Designing an antibody Fv against an Enterococcus PTS EIIB protein

The target is a PTS EIIB type-4 domain-containing protein from Enterococcus, and the sequence used here may be just one domain of it.

Target sequence: MSEVVIDPQEYYVWLACENGWNRAVGFKAKIAGIDCSVVMVPIDPIEIVFSDLNSGSRILSLPISILDMIMCDTKEKMLVLMKENAGLAAKKIEYSGIDLVREESRKAKGSFEKKSGPMPDFEKTSVC

The binder is an antibody Fv, a pair of heavy-chain and light-chain variable domains.

Starting design: VH: QVQLQESGPGLVKPSETLSLTCTVSGFNHLVDTFHWVRQAPGKGLEWLGVIGGSGIILYNTPFTSRLTISVDTSKNQFSLKLSSVTAADTAVYYCARSRLSGIDHWGQGTLVTVSS VL: EIVLTQSPDFQSVTPKEKVTITCRASQSLYLQLHWYQQKPDQSPKLLIKHADERASGIPSRFSGSGSGTDFTLTINSLEAEDAATYYCQQFYFAPVTFGQGTKLEIK

Structure prediction before any mutation:
């Protein structure tokens, strides 16, 4: 059974990148039992990037339809888009092995923090 | 649950305007997009255009000068008007819905014949 | 415009056999390719979404694979009711386009 729960509140989240910690605006979600950040990256191709929330490490990216992006003009459509892609991500995570994904994220956090320091405190989102 | 039903005249004279309406049960203009697709007898599927509940419209290139798609959210209806029709516009016309995962619900289709 | 080319155009097949239909795109669609079944005198029906995901209620004998430009629909152990025309369809960029169709008949 594929678990997908998305918090509709936007947050500032941290991503572990080659140049260090990078802040992004995204959603928090629980996907196949893993706490994730969900960030749309508008670089060709346009992707939804799923990262481990606590390590900032990318779990997987899913290219999305340009047509869906053009037609996605409300928060409600954006949430549907995120939920559909999170469902697909859950299936891919389960196929790869949930425990393997968790272990790789834990190792990645250790290595990255040795090089770039601990994850910064994130700025709290604006009050709605 | 979601059902789509095309309605309109089955016979249209050349040079006139073809006008169809699709009535949708379970219409959610916030998340649904609605398509018109046609199929000439014995031929493949041809996409005509899409309208979102917010009013964004995209038309297939050959139809941009003749085709109008509109939505009436108060009636759960969206409509097609194709002007200056010829025999080449004879087809079964489908209305259909997408919710970001391909076109997952189709009407039963209505044959429109363009003939004198 | 993104052109989708299906192969074959037509195939006569024996029940219980495996059938493979291909769809090639003129540019990368990533995973944004869908498959439809249209039985005679019926509306199209969504079979496979996002290249490899069966739509709700679709029998497990139908499967999809591929990404980018090359996609395949497979019917394992063909049934008599599978006689239909099959279309691939890209939903990556406007205009939405369909393949030309593959008609399957039962021998």
């Amino acid at each position: 059974m594929s678990e997908v729960v998305i918090d509709p509140q936007e947050y500032y989240v941290w991503l572990a990148c080659e140049n260090g910690w990078n802040r992004a605006v995204g959603f928090k979600a629980k996907i196949a039992g893993i706490d994730c950040s969900v960030v749309m990256v508008p670089i060709d191709p346009i992707e939804i990037v799923f990262s481990d929330l606590n390590s900032g490490s990318r779990i997987l990216s899913l290219p999305i339809s340009i047509l869906d992006m053009i037609m996605c003009d409300t928060k409600e459509k954006m949430l549907v888009l995120m939920k559909e892609n999170a469902g697909l991500a859950a299936k891919k995570i389960e196929y790869s092995g949930i425990d393997l994904v968790r272990e790789e994220s834990r190792k990645a956090k250790g290595s990255f923090e040795k090089k770039s320091g601990p994850m910064p405190d994130f700025e709290k989102t604006s009050v709605c | 649950q979601v059902q789509l039903q095309e309605s309109g005249p089955g016979l249209v004279k050349p040079s006139e305007t073809l006008s169809l309406t699709c009535t949708v049960s379970g219409f959610n203009h916030l998340v649904d997009t609605f398509h018109w697709v046609r199929q000439a007898p014995g031929k493949g599927l041809e996409w005509l255009g899409v309208i979102g509940g917010s009013g964004i419209i995209l038309y297939n290139t050959p139809f941009t000068s003749r085709l109008t798609i509109s939505v009436d959210t108060s009636k759960n209806q969206f409509s097609l008007k194709l002007s200056s029709v010829t025999a080449a516009d004879t087809a079964v016309y489908y209305c259909a819905r997408s919710r970001l995962s391909g076109i997952d619900h189709w009407g039963q289709g209505t044959l429109v014949t363009v003939s004198s | 415009e993104i052109v989708l080319t299906q192969s074959p155009d037509f195939q006569s097949v024996t029940p219980k056999e495996k059938v493979t239909i291909t769809c090639r795109a003129s540019q990368s669609l990533y995973l944004q390719l869908h498959w439809y079944q249209q039985k005679p005198d019926q509306s199209p029906k969504l079979l496979i979404k996002h290249a490899d995901e069966r739509a709700s209620g679709i029998p497990s004998r139908f499967s999809g694979s591929g990404s980018g430009t090359d996609f395949t629909l497979t019917i394992n152990s063909l049934e008599a009711e599978d006689a239909a025309t099959y279309y691939c369809q890209q939903f990556y960029f406007a205009p939405v386009t369909f393949g030309q169709g593959t008609k399957l008949e039962i021998k």

The site on the target runs from a strand ending at P63, through a short loop at I64 and S65, into a largely hydrophobic helical stretch bearing I66, L67, I70 and M71. A loop carrying D73 and T74 then leads to a helical surface, from E76 to L88, that mixes charged and aliphatic side chains. Residues are numbered sequentially along each chain, not by an antibody convention. Nothing here is measured experimentally; the structures and binding effects are all computational predictions. Each round mutates the working design, meaning the best one so far, and is judged against it.

Round 1. The binder receives light-chain V96N, and the predicted outcome is a large decline in binding. This CDR-L3 valine only grazes target L67, yet with asparagine the Fv can no longer be placed reliably on the target. So light a contact hardly explains the loss, though a polar amide may be costly in a hydrophobic spot, or may unsettle the loop.

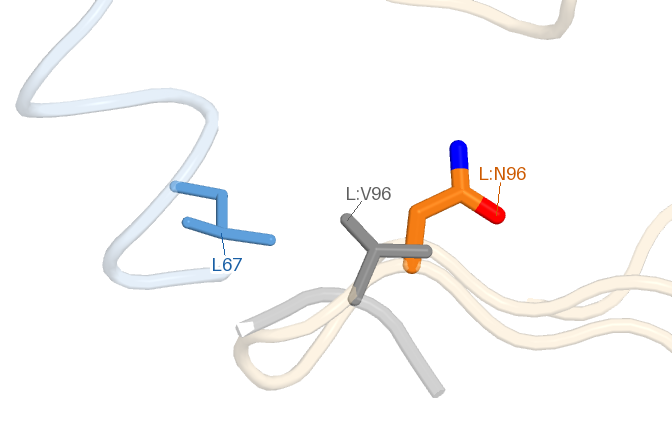
Light-chain V96N beside target L67, with the old side chain in gray, the new one in orange and the target in blue. These views use one predicted model apiece and draw its polar contacts as dashes; the text goes by what most predictions agree on, which may be fewer bonds.

Round 2. The modelled interaction between the target and the light-chain Y92N variant suffers badly. In CDR-L3, the tyrosine lies against target I64, S65 and I66, while its backbone hydrogen-bonds to S65 and to the main chain of I66 and L67. The variant has no dependable binding mode. Asparagine has the same backbone groups, so the larger side chain probably helps hold them in register.

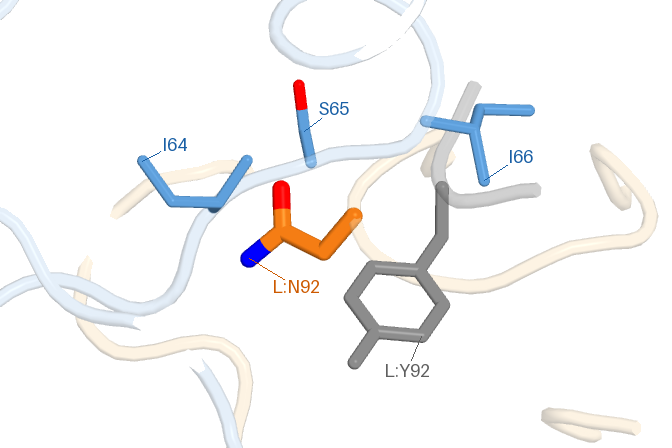
Light-chain Y92N with target I64, S65 and I66.

Round 3. When introduced into this binder, heavy-chain L100T improves predicted binding. The CDR-H3 leucine contacts target D68, V80 and L81, whereas threonine keeps L81 and exchanges the others for E84. A small side chain with both a methyl and a hydroxyl plausibly suits this boundary between hydrophobic and acidic residues better than leucine does. The mutation enters the working design.

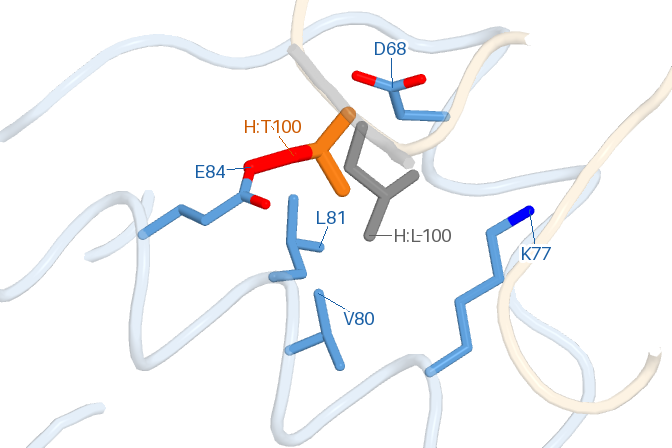
Heavy-chain L100T among target D68, K77, V80, L81 and E84.

Round 4. The binder is changed by heavy-chain V31L, T33R and L58I, and what follows is a severe impairment of computed binding. Beforehand, V31 in CDR-H1 rests against target E76, K77 and V80, with a backbone hydrogen bond to K77. T33 in the same loop and L58 in CDR-H2 both meet target M71. The variant yields no trustworthy complex. A long, charged arginine could crowd the methionine, but none of these mutations is tested alone.

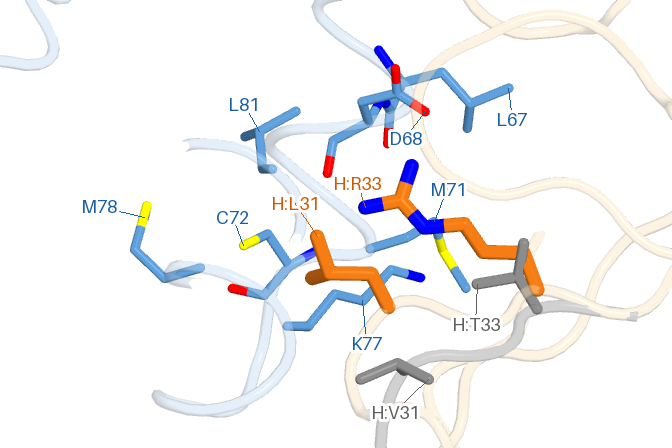
Heavy-chain V31L and T33R, laid onto the earlier design's pose, near target L67, D68, M71, K77 and L81.

Round 5. Consider light-chain F91P: predicted affinity is about that of the working design. The CDR-L3 phenylalanine leans on target L67 and hydrogen-bonds through its backbone to S65, while proline simply sits against S65. Light-chain Y92 also loses its packing with target I66 and its backbone bond to L67, and heavy-chain L58 leaves target M71. A new hydrogen bond from heavy-chain T33 to target K77 may partly compensate. The working design keeps phenylalanine.

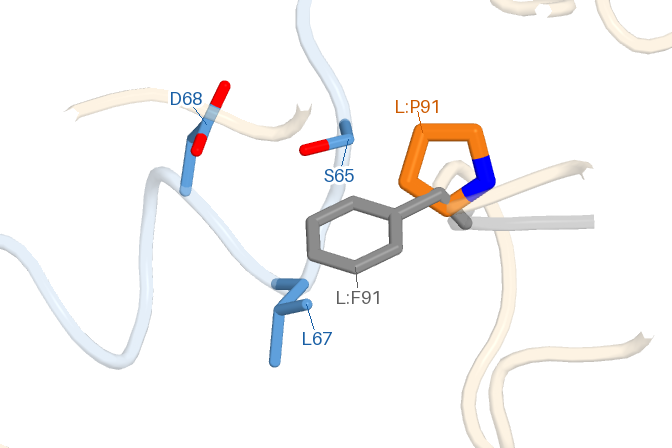
Light-chain F91P with target S65, L67 and D68.

Round 6. The mutation is light-chain L31V, and the computed outcome is essentially no change in binding. Neither leucine nor valine makes a persistent target contact from this CDR-L1 position, so shortening the aliphatic side chain presumably leaves the interface much as it is. Leucine stays.

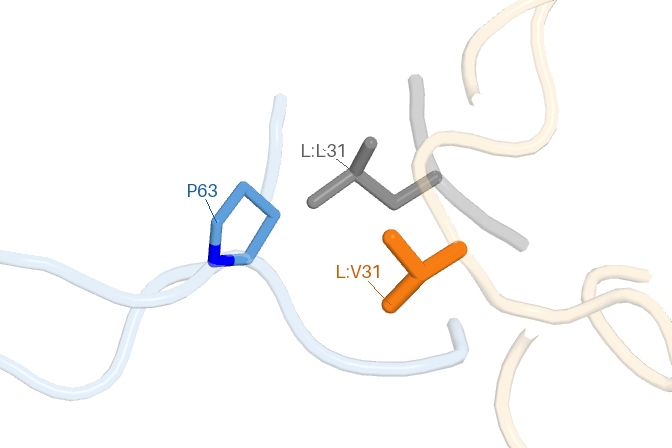
Light-chain L31V and target P63.

Round 7. The predicted interaction with the heavy-chain T100R variant suffers greatly. Threonine fits against target L81 and E84, and with arginine no convincing docking emerges. The nearby acids might seem to invite a salt bridge, but threonine now outperforms both leucine and arginine, which suggests that compactness matters more here than complementary charge. Threonine is retained.

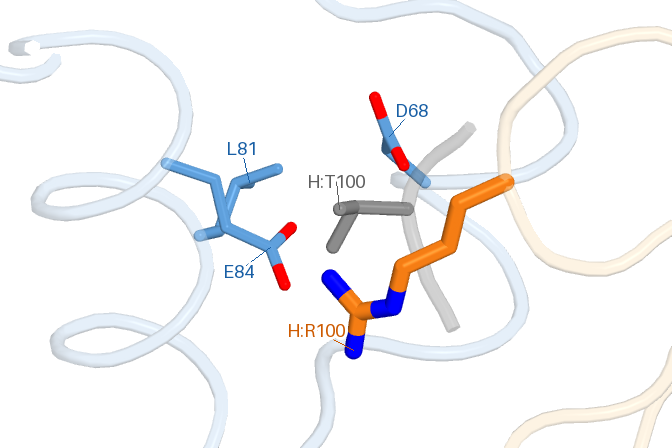
Heavy-chain T100R with target D68, L81 and E84.

Round 8. Placed in the working design, heavy-chain L30P impairs modelled binding. The CDR-H1 leucine contacts target E76, and its backbone hydrogen-bonds to T74. Proline touches E76 and K77 but lacks that bond, perhaps because its ring restricts the backbone. Other contacts shift too: heavy-chain V31 loses target E76, heavy-chain I56 moves from target D73 to I70, and light-chain E53 settles against target L88. The mutation is dropped.

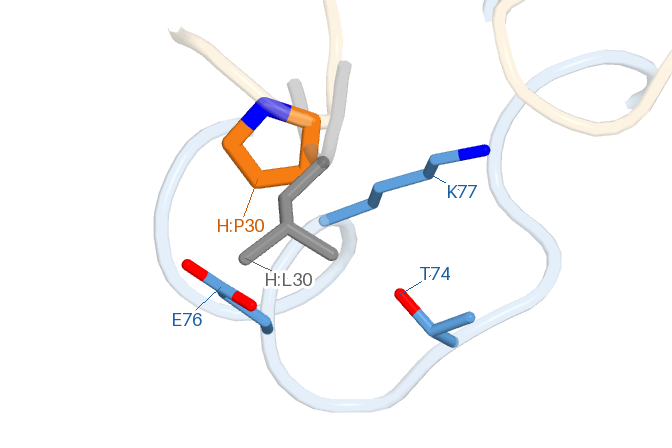
Heavy-chain L30P with target T74, E76 and K77.

Round 9. Take heavy-chain L58F, for which expected affinity is neither appreciably raised nor lowered. In the working design this CDR-H2 leucine contacts target M71, and phenylalanine reaches L67 and I70 as well. The hydrophobic patch seems to accept either side chain, but the wider contact brings no clear gain, so leucine remains.

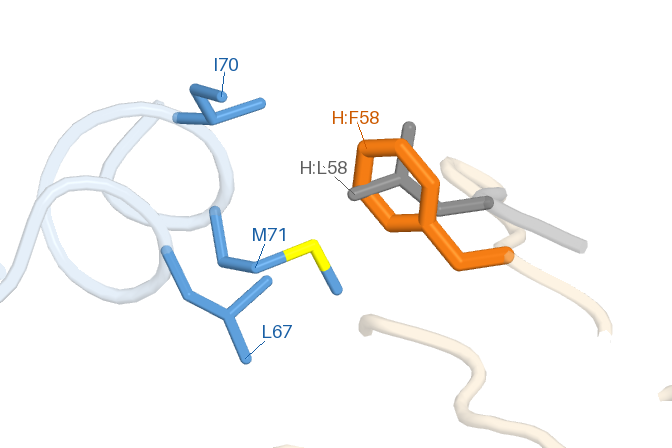
Heavy-chain L58F with target L67, I70 and M71.

Round 10. Heavy-chain V31Q is made together with light-chain F91V and F93V, and the outcome is a steep decline in predicted binding. The heavy-chain valine ordinarily lies against target E76, K77 and V80, while light-chain F91 and F93 cover target L67 and I66, respectively. The variant's position on the target is uncertain. Shrinking both rings may strip away hydrophobic packing, although round 5 shows that the ring at 91 can be spared, and the glutamine may also contribute.

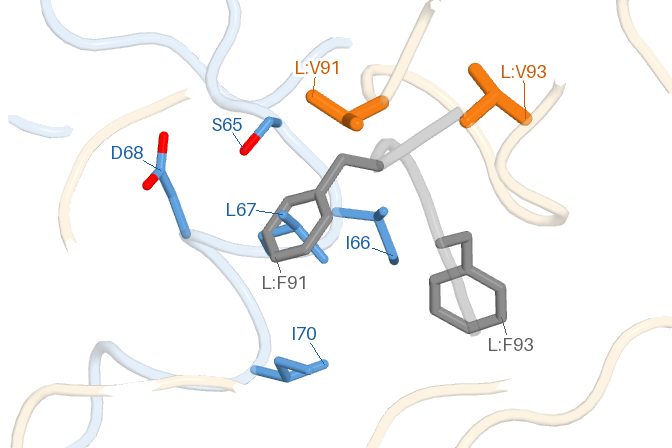
Light-chain F91V and F93V with target S65, I66, L67, D68 and I70.

Round 11. With light-chain Q32F, E53R and V96F, the computed interaction suffers heavily. Before the change, Q32 in CDR-L1 hydrogen-bonds to the backbone of target P63 and contacts I64 and S65. E53 in CDR-L2 only brushes target L88, as light-chain V96 does target L67. No reliable complex is obtained, so the effects of the added aromatic bulk and the charge reversal cannot be separated. The working design is unchanged.

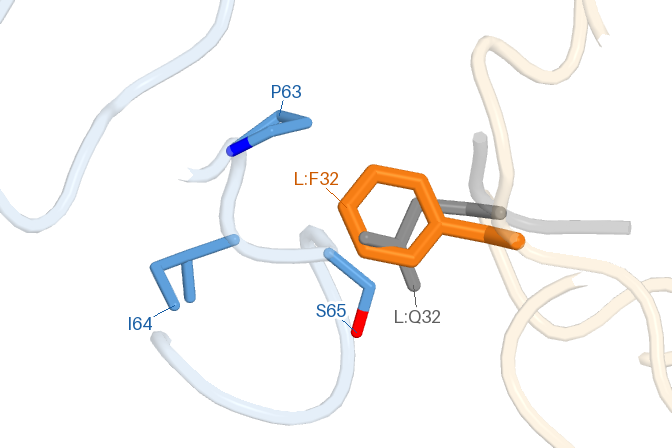
Light-chain Q32F with target P63, I64 and S65.

Round 12. Introduced together, heavy-chain G52D and T100L and light-chain F93Y sharply impair predicted binding. The CDR-H2 glycine just reaches target M71, the threonine meets target L81 and E84, and the phenylalanine covers target I66. The variant finds no well-defined placement. Restoring leucine reverses round 3, and the new aspartate might be repelled by target D73, but the share due to each mutation is unknown. None is kept.

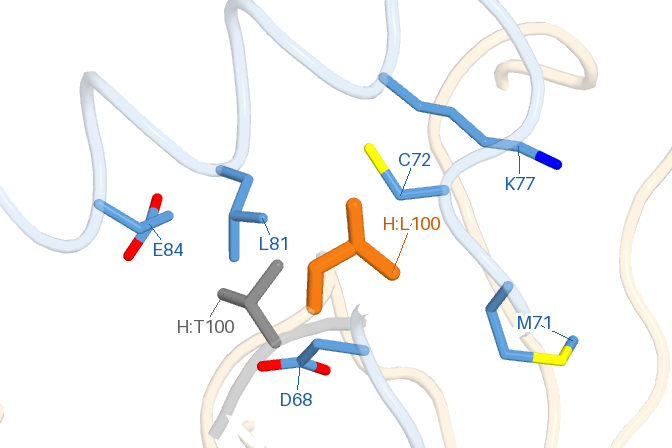
Heavy-chain T100L among target D68, M71, K77, L81 and E84.

Round 13. The binder is changed by light-chain L31R, and modelled binding is enhanced. Leucine has no lasting contact with the target, and arginine only skims target L88, so direct contacts do not account for the gain. A long, positive side chain may suit the edge of this rather acidic site better than leucine or valine. Arginine joins the working design.

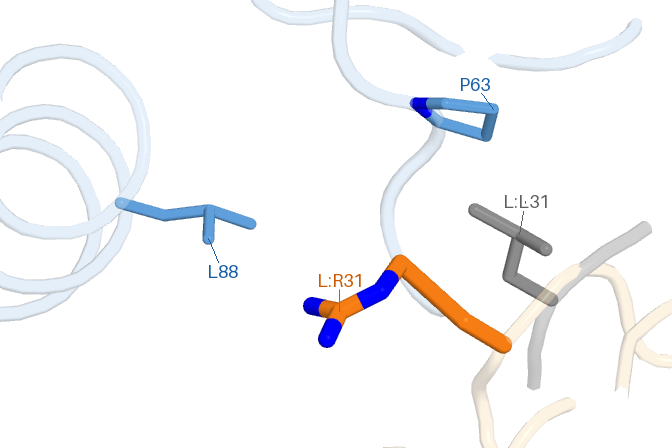
Light-chain L31R with target P63 and L88.

Round 14. Consider light-chain Y92F, which greatly lowers predicted affinity. Phenylalanine keeps the main-chain bond to target I66 but loses the backbone hydrogen bonds to S65 and L67. Its packing slides from S65 and I66 to P63, I64 and S65, and light-chain Q32 loses contact with target S65. Only a hydroxyl is removed, so its effect on these backbone bonds is presumably indirect. Together with the asparagine result, this suggests that both ring and hydroxyl help seat CDR-L3. Tyrosine stays.

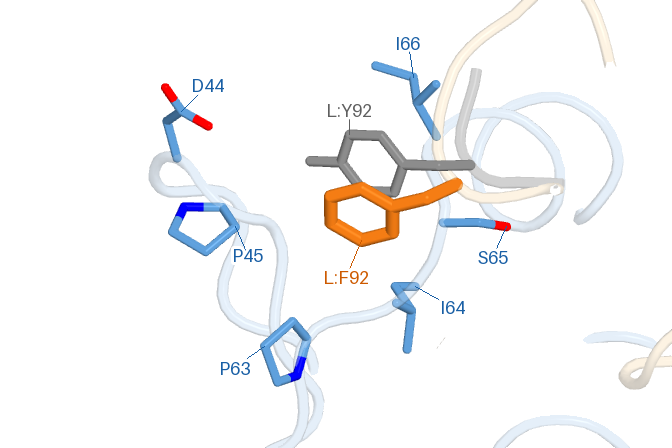
Light-chain Y92F with target D44, P45, P63, I64, S65 and I66.

Round 15. The mutations are heavy-chain L30N and S101H with light-chain R31M, and the computed outcome is a large decline in binding. In the working design, heavy-chain L30 contacts target E76 and bonds through its backbone to T74, S101 in CDR-H3 hydrogen-bonds to target E84, and the light-chain arginine grazes target L88. The variant cannot be docked with confidence. Histidine may be too bulky to stand in for serine, and methionine removes the charge gained in round 13, but no single cause is isolated. The set is discarded.

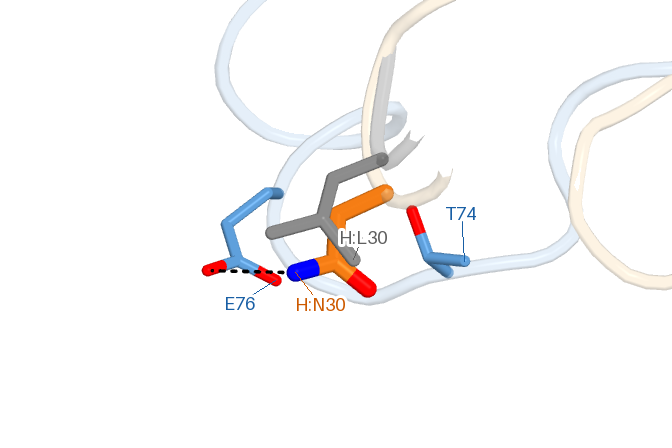
Heavy-chain L30N with target T74 and E76.

Round 16. With heavy-chain G52N and S54T and light-chain Q32F, the predicted interaction benefits. In CDR-H2, glycine and serine make only glancing contact with target M71 and D73, respectively. Asparagine now lies against M71 and hydrogen-bonds to its backbone and to D73, while threonine both contacts and hydrogen-bonds to D73. Neutral donors are natural partners for that carboxylate. The light-chain phenylalanine spreads over target P63, I64 and S65, where glutamine at this stage meets only S65. Light-chain R31 also gains a hydrogen bond to the backbone of target P63, and heavy-chain V31 gains packing with target K77. The credit belongs to the combination, which is carried forward, particularly as Q32F is also part of the unfavorable set in round 11.

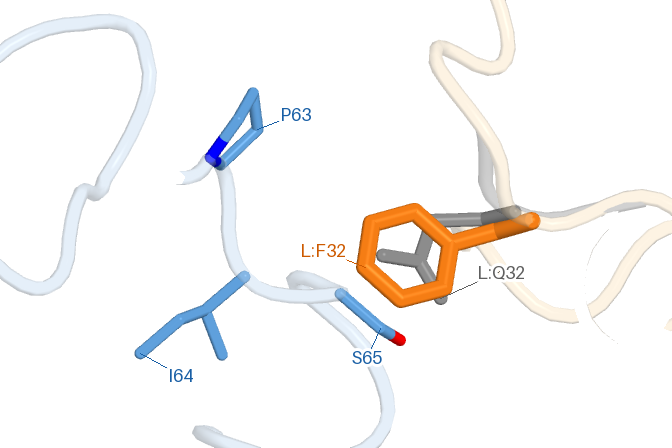
Light-chain Q32F alongside target P63, I64 and S65.

Round 17. When introduced into this binder, heavy-chain I51V has no appreciable effect on predicted binding. Either residue at this CDR-H2 position makes only marginal contact with target M71, so the extra carbon of isoleucine probably matters little to the interface. The working design keeps isoleucine.

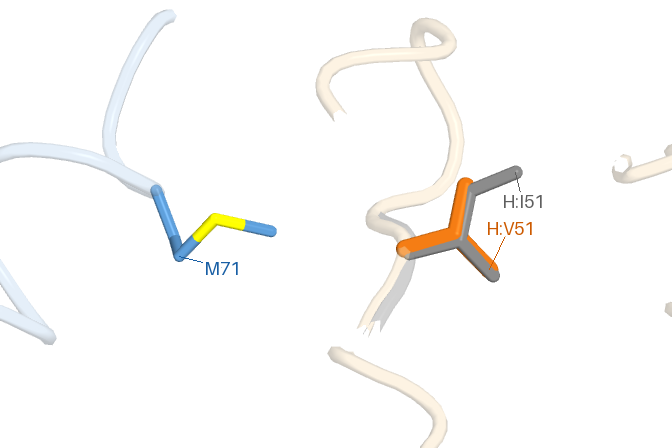
Heavy-chain I51V and target M71.

The best design overall is the one from round 16, carrying heavy-chain G52N, S54T and L100T with light-chain L31R and Q32F. It is predicted to bind far better than the starting Fv, and its interface is modelled with confidence.

Final design: VH: QVQLQESGPGLVKPSETLSLTCTVSGFNHLVDTFHWVRQAPGKGLEWLGVINGTGIILYNTPFTSRLTISVDTSKNQFSLKLSSVTAADTAVYYCARSRTSGIDHWGQGTLVTVSS VL: EIVLTQSPDFQSVTPKEKVTITCRASQSLYRFLHWYQQKPDQSPKLLIKHADERASGIPSRFSGSGSGTDFTLTINSLEAEDAATYYCQQFYFAPVTFGQGTKLEIK

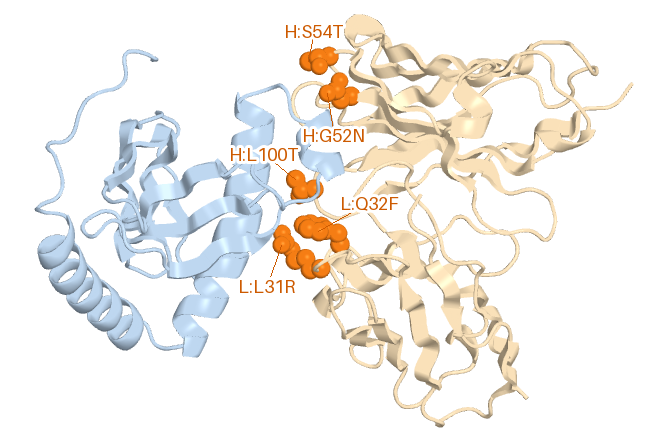
The whole final complex, with the target in pale blue, the binder in pale orange and the side chains that differ from the start as orange spheres.

On the light-chain side, the predictions favor tyrosine at 92, with its backbone paired against target I66 and L67; both asparagine and phenylalanine fare much worse. Light-chain Y30, F32, F91 and F93 add aromatic cover over target P45 and the stretch from P63 to L67, though position 91 tolerates proline. Arginine is preferred to leucine or valine at light-chain 31, and in the final model it hydrogen-bonds to target N85 and the P63 backbone while resting on L88.

On the heavy-chain side, they favor enclosing target M71 with T33, V50, I56 and a hydrophobic residue at 58, and offering target D73 neutral hydrogen-bond donors at 52 and 54, a pair tested only alongside light-chain F32. Small hydroxyl side chains at heavy-chain 100 and 101 suit target E84, to which both hydrogen-bond in the final model. Aliphatic heavy-chain L30 and V31 lie against target E76 and make backbone bonds to T74 and K77.

The predictions argue against proline at heavy-chain 30, a larger side chain such as leucine or especially arginine at heavy-chain 100, and asparagine in place of the inconspicuous valine at light-chain 96.